Reading a nanobody's footprint on IscU, one substitution at a time

The surface in question was a patch of IscU, the scaffold protein on which iron-sulfur clusters are assembled. A loop and neighbouring strands formed most of it, with the end of a helix close by. It mixed a few greasy side chains with charged ones and exposed backbone. The binder was a nanobody, a single antibody domain that reaches its target mainly through three loops, CDR1, CDR2 and CDR3. Every structure and every outcome here came from computation; nothing was measured, so the effects on binding are best heard as reasonable guesses.

The target, IscU: MDSGIEIEKTMSDLNDLYHQLIIDHGRNPRHFGRLEMPTHTHEGYNPLCGDRLTVFFQEKNGVITDARFEGSGCAISMASASLMMEALKGKSIQAAEILFSQFHDLVTGTKRETAQLGKLAVLAGVAEYPARVKCATLCWHTALAALHHNTTTLVKTE

The starting nanobody: QVQLQESGGGLVEAGGSLRLSCLGSGLTSSIASMGWFRQAPGKEREFVASIILSSGFTNYADSVKGRFTISRDNAKNTVYLQMSSLKPEDTAVYYCAGTTKSGDRVWGQGTQVTVSS

Folding the sequences together gives this model.
Amino acid sequence: MDSGIEIEKTMSDLNDLYHQLIIDHGRNPRHFGRLEMPTHTHEGYNPLCGDRLTVFFQEKNGVITDARFEGSGCAISMASASLMMEALKGKSIQAAEILFSQFHDLVTGTKRETAQLGKLAVLAGVAEYPARVKCATLCWHTALAALHHNTTTLVKTE
Amino acid sequence: QVQLQESGGGLVEAGGSLRLSCLGSGLTSSIASMGWFRQAPGKEREFVASIILSSGFTNYADSVKGRFTISRDNAKNTVYLQMSSLKPEDTAVYYCAGTTKSGDRVWGQGTQVTVSS
């Protein structure tokens, strides 16, 4: 009898932990701010909810050595950007592309595998809310545009 | 292997305008971004503005937004800082800076800008 209550509480505690990580990164984003003389930068904008951010990267010899962002948006977009910057620092540009492909599969529901995603896996629940996929991926599209030496075109998610 | 040379500094009255130039020489194709920093007497060097050479994307310190404009002429390997509505607190040595595609920072020698009241 008590086992059913403990199982329910354990599932609730796990959901609370994932929710707390999203809230924490949304309220206290890591890597927030500008790089003054970045090697790559780009702006991104989600016209549906008004999320707007700018990403800044320092690259040295094909490796992302520093990563920052600033902007505003919903909790999902801010948490995704914060977690993305933690994940990309120290990675090669090629590894960043692979990581985005894996993350995109997770949040669109294409694949459920999380083995390579680390903390990014907390955003798996986004797959159940298609309107939130754009919030979660805006920073990633913006980052790849910056890292691929993109033009001056504003990155938008429809 | 990249050298930066500033020009255009001088004395200007408050409210006036001045345009700084930064000429890059040597392996200039290796430069990802260029920009300006300044150092006033008794203060630390502070960021002013930067531009990504390939895209034209610009970044400004809050203290100069709306008054200063950074621009580039890639054919001439030159970056400009158009300064308008100058104030005495803009008095400083202005340094051109570049960041290479490999992440190294390069500095010019500096040019004095003095804004009289």
């Amino acid at each position: 009898m008590d086992s059913g209550i403990e199982i329910e509480k354990t599932m609730s505690d796990l959901n609370d932990l994932y929710h707390q990580l999203i809230i924490d990164h949304g309220r206290n984003p890591r890597h927030f701010g500008r790089l003054e003389m970045p090697t790559h930068t780009h702006e991104g904008y989600n016209p549906l909810c008004g999320d707007r951010l700018t990403v800044f990267f320092q690259e040295k010899n094909g490796v992302i050595t520093d990563a920052r962002f600033e902007g505003s948006g919903c909790a999902i977009s801010m948490a995704s950007a914060s977690l993305m910057m933690e994940a990309l620092k120290g990675k090669s540009i090629q590894a960043a592309e692979i990581l985005f492909s894996q993350f995109h599969d997770l949040v669109t529901g294409t694949k459920r595998e999380t083995a390579q995603l680390g903390k990014l896996a907390v955003l798996a629940g986004v797959a159940e809310y298609p309107a939130r996929v754009k919030c979660a991926t805006l920073c990633w599209h913006t980052a790849l545009a910056a890292l691929h030496h993109n033009t001056t075109t504003l990155v938008k998610t429809e | 292997q990249v050298q930066l040379q500033e020009s255009g500094g001088g004395l200007v009255e408050a409210g006036g305008s001045l345009r700084l130039s930064c000429l890059g020489s040597g392996l200039t194709s290796s430069i990802a971004s260029m920009g300006w920093f300044r150092q006033a007497p008794g203060k630390e060097r502070e960021f002013v503005a930067s531009i990504i050479l390939s895209s034209g994307f610009t970044n400004y310190a809050d203290s100069v937004k709306g008054r200063f404009t950074i621009s580039r002429d890639n054919a001439k390997n030159t970056v400009y800082l158009q300064m308008s509505s100058l104030k005495p607190e803009d008095t400083a040595v202005y340094y051109c800076a570049g960041t290479t595609k490999s992440g190294d920072r390069v500095w010019g020698q500096g040019t004095q800008v003095t804004v009289s009241s």

Both chains were numbered sequentially, with no antibody numbering scheme. On the target, the loop ran from Arg34 through Glu36, Met37 and Pro38, the strands held Thr39 to Thr41 and Phe56 to Lys60, and the helix end offered His149 and Asn150. In the starting model, the binder's Ser33, Ser50 and Thr99 each hydrogen-bonded to the target's loop backbone. Its Asn59 and Asp62 engaged Arg34, Ile52 lay against Pro38 and Thr41, and Phe57 covered Thr41 and its neighbours. Each step below made one substitution in the running best, the most favored design up to that point.

1. The first step was R105S, in CDR3. The binder's Arg105 had lain against the target's Met37. The calculation ranked the serine variant far worse, and the starting design remained the running best. The model could not settle on a placement for the variant, so no new contacts could be read. Serine is much shorter than arginine, and the lost coverage of Met37 may have mattered.

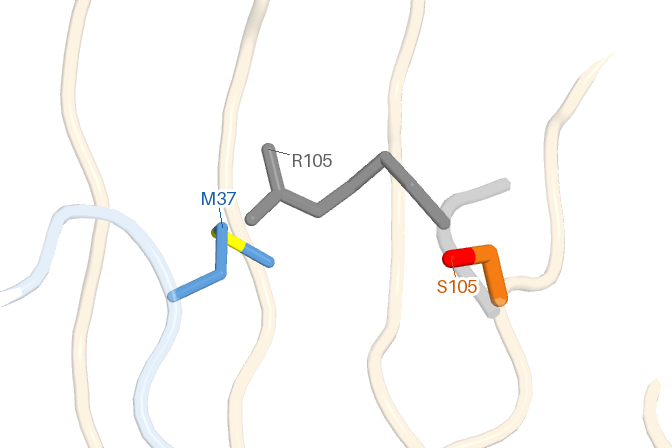
Close-up of R105S, with the old side chain in gray, the new one in orange and the target's Met37 in blue. In every panel, a dashed line is a polar contact in that particular model; the text follows the consensus of the predictions, so the two can differ.

2. Next came S55A, in CDR2. The binder's Ser55 had held no steady contact with the target, and the substitution only removed a small polar group. The variant scored below the running best, which was kept. Its predicted placement was too uncertain to interpret, and the contacts gave no explanation for the drop.

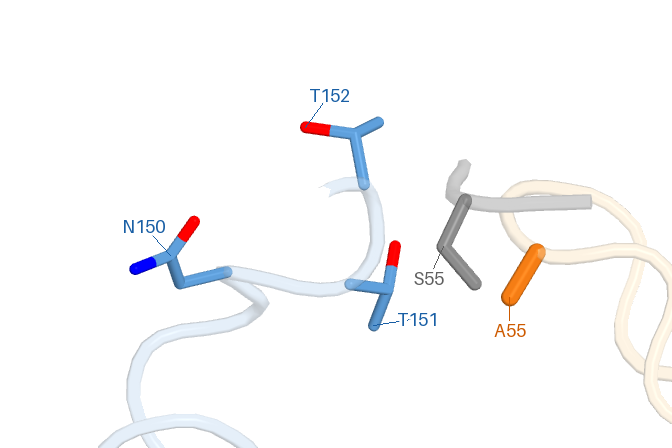
Close-up of S55A, with the target's Asn150, Thr151 and Thr152.

3. The third step, I31F, put an aromatic ring in CDR1 in place of a branched aliphatic chain. The binder's Ile31 had made no steady contact with IscU. This variant was favored by the calculation and became the new running best. Yet Phe31 made no steady contact either, so the interface did not show where the gain came from.

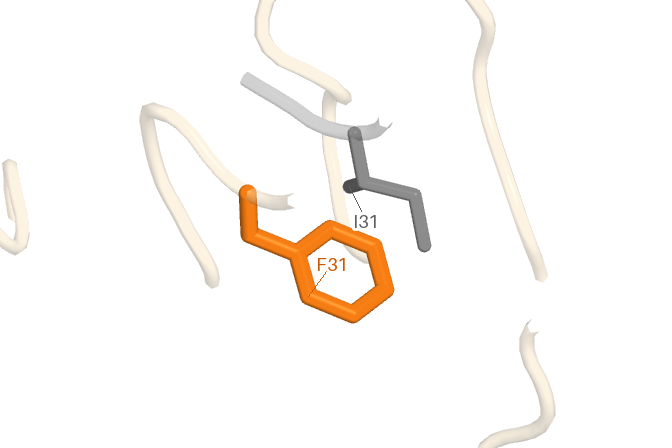
Close-up of I31F, where no target residue is close enough to be drawn.

4. With Phe31 in place, the substitution was F57Y, in CDR2. The binder's Phe57 had rested on the target's Thr41, Thr54 and Phe56. Tyrosine scored about level with the running best, so Phe57 stayed. Tyr57 kept all three of those contacts and added a hydrogen bond to the target's Glu70. That extra polar contact seemed to bring little net benefit in the prediction.

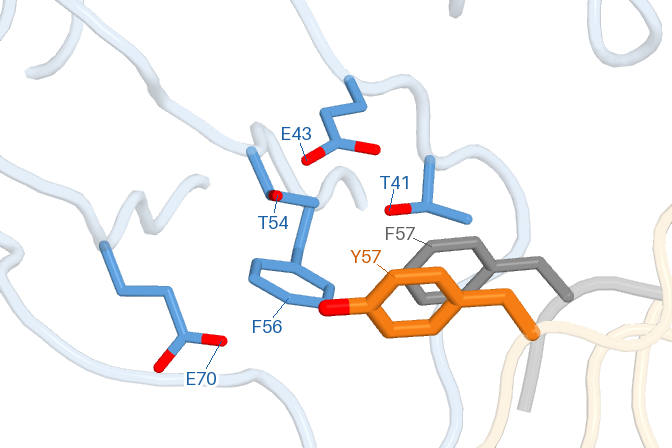
Close-up of F57Y, with the target's Thr41, Glu43, Thr54, Phe56 and Glu70.

5. Step five was G35Y, in CDR1. Gly35, having no side chain, had made only a marginal contact with the target's Met37. The calculation disfavored the tyrosine, and the running best was unchanged. The binder was now placed differently on IscU, with Tyr35 lying against the target's Glu97 and His148 and hydrogen-bonding to both. A likely reading is that so large a side chain did not suit the original arrangement.

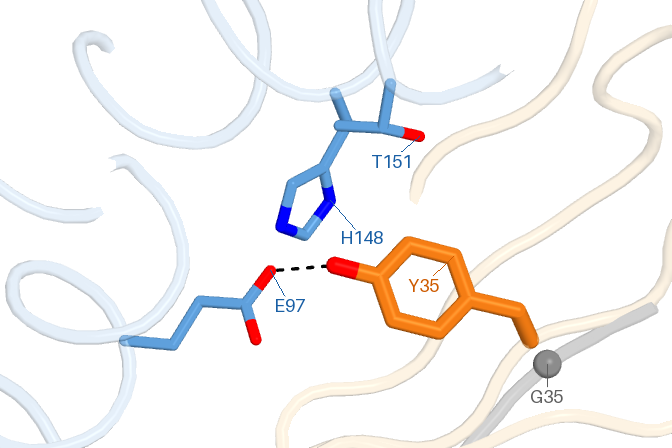
Close-up of G35Y, with the old binder laid onto the new pose and the target's Glu97, His148 and Thr151 drawn.

6. The same position was then given a smaller, charged side chain: G35D. The glycine it replaced was still the one beside the target's Met37. Aspartate ranked far worse than the running best, and Gly35 was retained. No reliable placement emerged, so any new contacts remained unknown. As with tyrosine, the result would fit a spot with little tolerance for an added side chain.

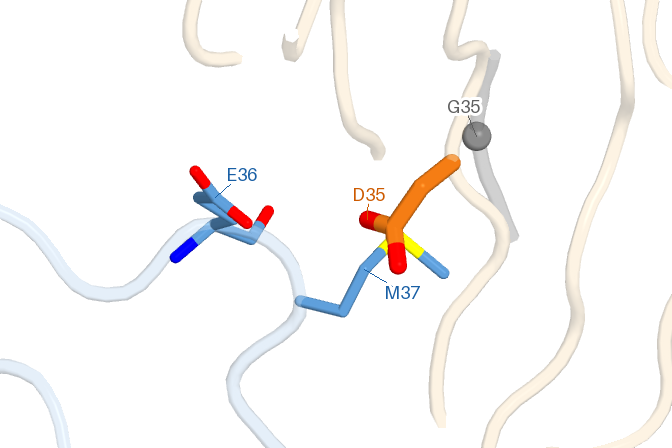
Close-up of G35D, with the variant laid onto the earlier design's pose and the target's Glu36 and Met37 drawn.

7. Attention moved to CDR2 with S50Y. The binder's Ser50 had used its side chain to hydrogen-bond to the backbone of the target's Glu36. Tyrosine fell far below the running best, which carried on with Ser50. The model gave no dependable position for the variant. Tyrosine is much bulkier than serine, and there may have been no room for it so close to the target's loop.

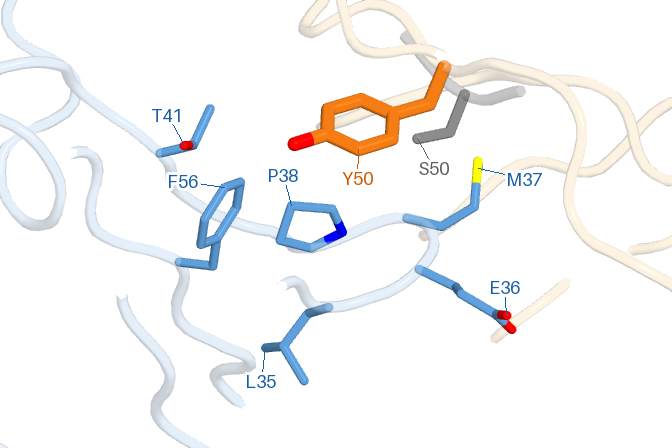
Close-up of S50Y, with the target's Leu35, Glu36, Met37, Pro38, Thr41 and Phe56.

8. In CDR3, the substitution was T99A. The binder's Thr99 had made a side-chain hydrogen bond to the backbone of the target's Met37. The alanine variant ranked worse, so Thr99 was kept. Ala99 touched the Met37 side of the interface but no longer made the hydrogen bond. Alanine is also smaller than threonine, and the reduced bulk against Met37 may have contributed.

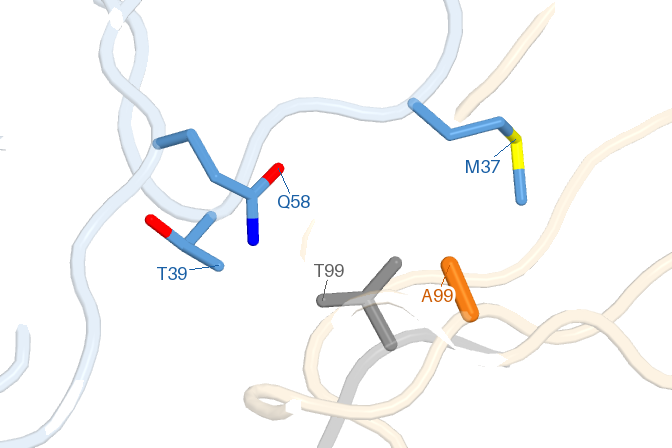
Close-up of T99A, with the target's Met37, Thr39 and Gln58.

9. N59D exchanged a neutral side chain in CDR2 for a negative one of similar size. The binder's Asn59 had lain against the target's Arg34, hydrogen-bonded to it, and also hydrogen-bonded to the backbone of Leu35. Despite the positive charge opposite, aspartate was disfavored by the calculation and was not carried forward. Asp59 did form a salt bridge with Arg34, but the bond to Leu35 disappeared, as did the one from the binder's Ser50 to Glu36. The new charge pairing apparently did not make up for those losses.

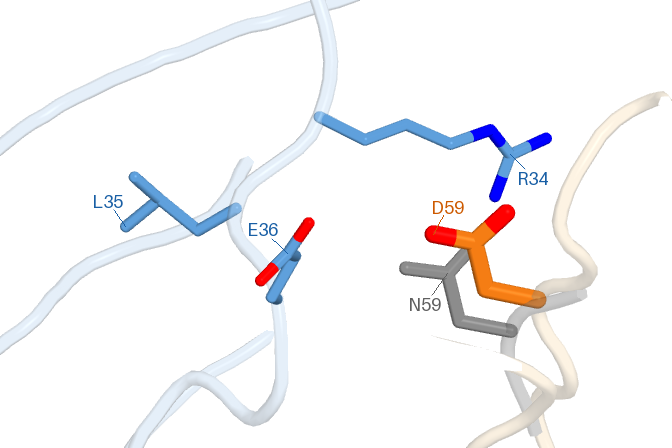
Close-up of N59D, with the target's Arg34, Leu35 and Glu36.

10. Step ten was G103F, in CDR3. The binder's Gly103 had sat at the edge of contact with the target's Gln58, Glu59 and Lys60. Phenylalanine scored far below the running best, and the glycine stayed. The variant had no trustworthy placement. A large ring where there had been no side chain may simply have been too much to fit beside that strand.

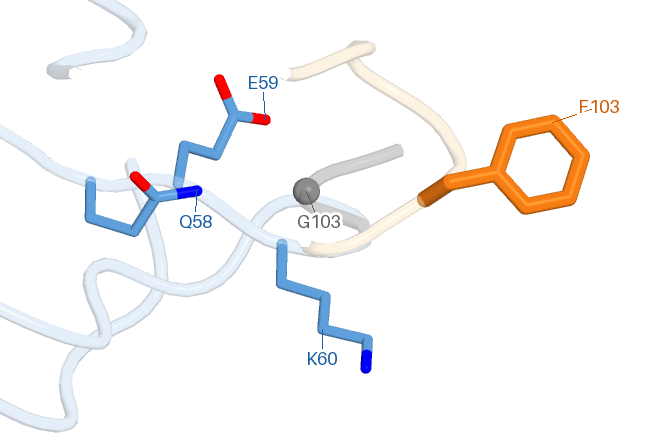
Close-up of G103F, with the variant laid onto the earlier design's pose and the target's Gln58, Glu59 and Lys60 drawn.

11. I52H brought a polar ring into CDR2. The binder's Ile52 had made greasy contact with the target's Pro38 and Thr41. Histidine ranked far better, and the running best now carried His52 alongside Phe31. The new side chain hydrogen-bonded to the backbone of the target's Thr39 while still resting on Thr41. Elsewhere, the binder's Ser33 and Ala97 gained contact with Met37. Histidine can both hydrogen-bond and offer a flat surface, which probably suited this mixed patch better than a purely greasy chain.

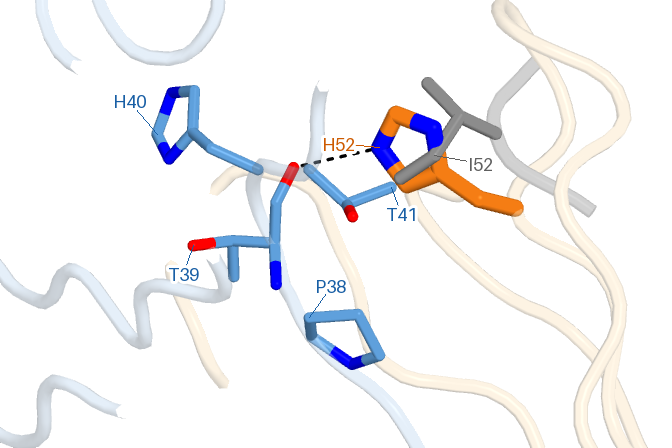
Close-up of I52H, with the target's Pro38, Thr39, His40 and Thr41.

12. On that new background came S33L, in CDR1. The binder's Ser33 had touched the target's Met37 and hydrogen-bonded through its side chain to the backbone of Pro38. The leucine variant was strongly disfavored, and Ser33 remained. No firm placement was predicted. Leucine cannot replace a side-chain hydrogen bond, and that loss is one plausible reason, though its greater size may also have counted.

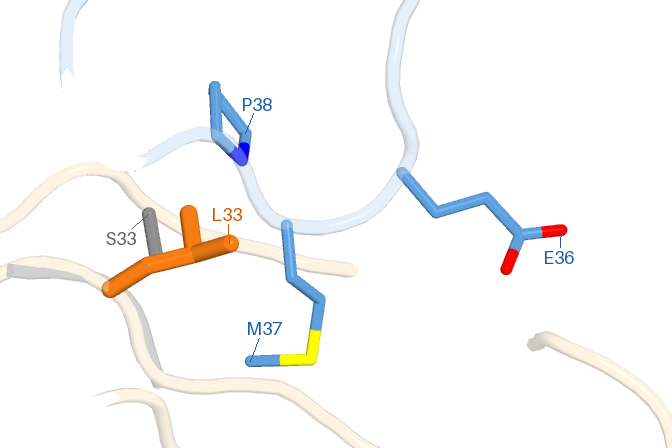
Close-up of S33L, with the variant laid onto the earlier design's pose and the target's Glu36, Met37 and Pro38 drawn.

13. Position 57 returned with F57W, a larger aromatic in CDR2. The binder's Phe57 now rested on the target's Arg34, Thr41, Thr54 and Phe56. Tryptophan scored above the running best and took its place, joining Phe31 and His52. Trp57 kept Arg34, Thr41 and Phe56, gained Pro38 and let go of Thr54. A backbone hydrogen bond from the binder's Thr58 to Arg34 was lost. The broader aromatic surface probably outweighed that loss.

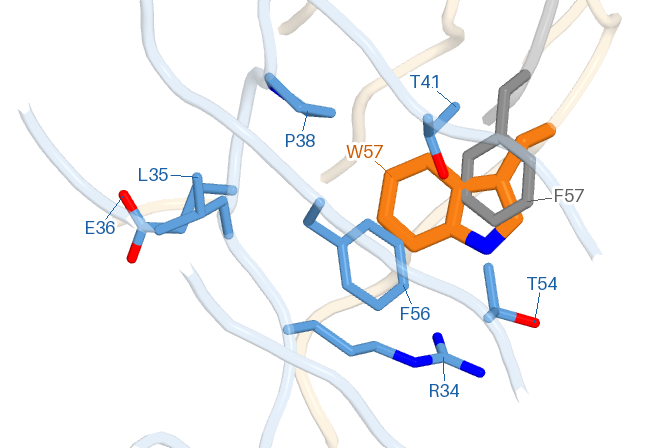
Close-up of F57W, with the target's Arg34, Leu35, Glu36, Pro38, Thr41, Thr54 and Phe56.

14. Position 99 was also revisited, this time with T99V. In the running best, the binder's Thr99 still hydrogen-bonded to the backbone of the target's Met37. Valine made hardly any difference to the ranking, and Thr99 was kept. Val99 lay against Met37 without the hydrogen bond. Valine is close to threonine in size, so filling the space may have compensated for the lost polar contact in a way that alanine had not.

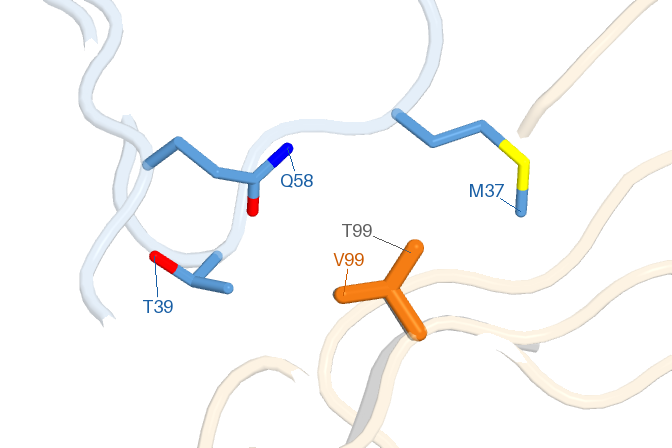
Close-up of T99V, with the target's Met37, Thr39 and Gln58.

15. W57Q then replaced the aromatic in CDR2 with a flexible polar chain. The binder's Trp57 had covered the target's Arg34, Pro38, Thr41 and Phe56. Glutamine ranked worse, leaving Trp57 in the running best. Gln57 kept Thr41 and both touched and hydrogen-bonded to Glu43, but lost the other three. The binder's Arg105 picked up contact with Met37 while Ala97 gave it up. One new hydrogen bond seemingly could not replace the broad aromatic contact.

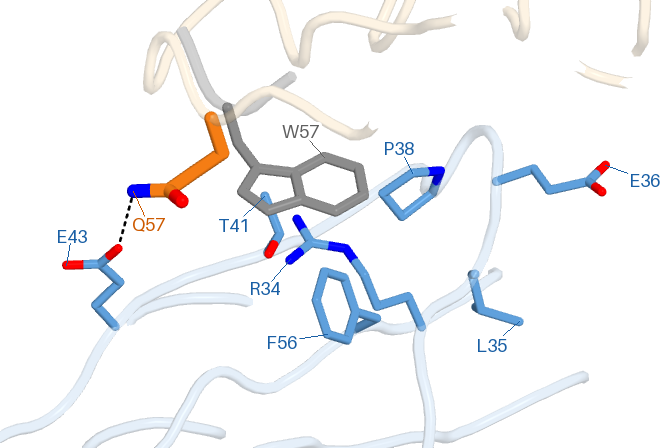
Close-up of W57Q, with the target's Arg34, Leu35, Glu36, Pro38, Thr41, Glu43 and Phe56.

16. L27V shortened a greasy side chain in CDR1. The binder's Leu27 had made no steady contact with the target. The variant came out roughly even with the running best, and Leu27 was retained. Val27 made no steady contact either, which is consistent with a small change away from the interface.

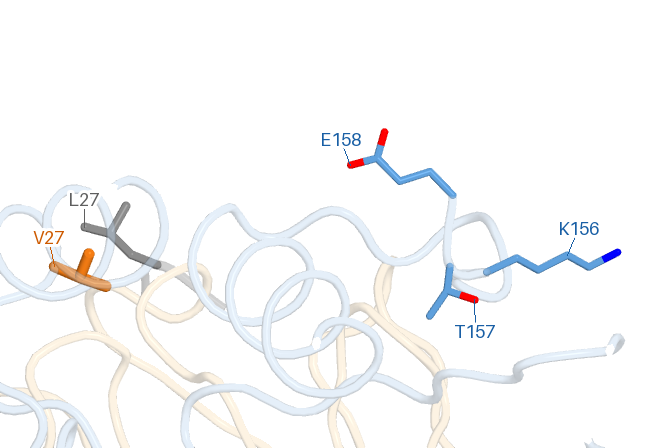
Close-up of L27V, with the target's Lys156, Thr157 and Glu158.

The overall best was therefore the design carrying I31F, I52H and F57W, which the calculation ranked far better than the start.

The final nanobody: QVQLQESGGGLVEAGGSLRLSCLGSGLTSSFASMGWFRQAPGKEREFVASIHLSSGWTNYADSVKGRFTISRDNAKNTVYLQMSSLKPEDTAVYYCAGTTKSGDRVWGQGTQVTVSS

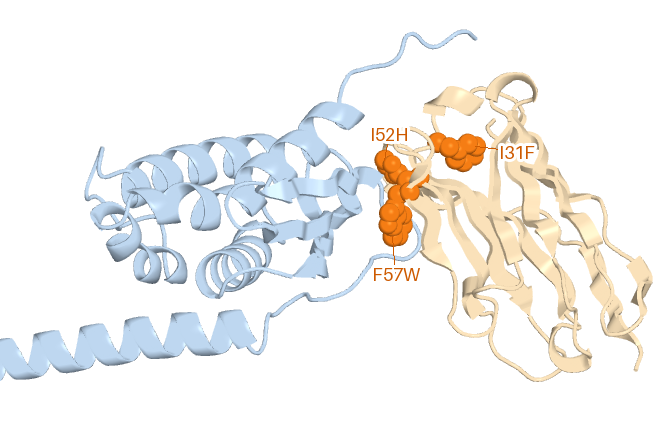
The whole final complex, with the target in pale blue, the binder in pale orange and the side chains that differ from the start as orange spheres.

What does this patch of IscU want from a binder? The predictions favor a broad aromatic at position 57, to cover the target's Arg34, Pro38, Thr41 and Phe56. Tryptophan did best there, phenylalanine and tyrosine were close to each other, and glutamine fell short of tryptophan. At position 52 they favor histidine over isoleucine: in the final model it reached the backbone of Thr39 and the side chain of Asn150 while still resting on Pro38 and Thr41.

Around the target's loop, the predictions favor small polar side chains at 33 and 50, which hydrogen-bonded to the backbones of Pro38 and Glu36. The bulkier replacements tried there were strongly disfavored. Position 99 seems to need moderate size against Met37 more than it needs a hydrogen bond, since valine matched threonine but alanine did not. At 59, neutral asparagine was preferred to aspartate, even facing Arg34.

The advice on what to avoid is to leave glycines 35 and 103 without side chains, and to be wary of shortening Arg105, although that was tested only in the starting design. Phenylalanine at 31 was favored and alanine at 55 disfavored for reasons the contacts did not reveal, so those two are observations to carry along rather than rules to generalize.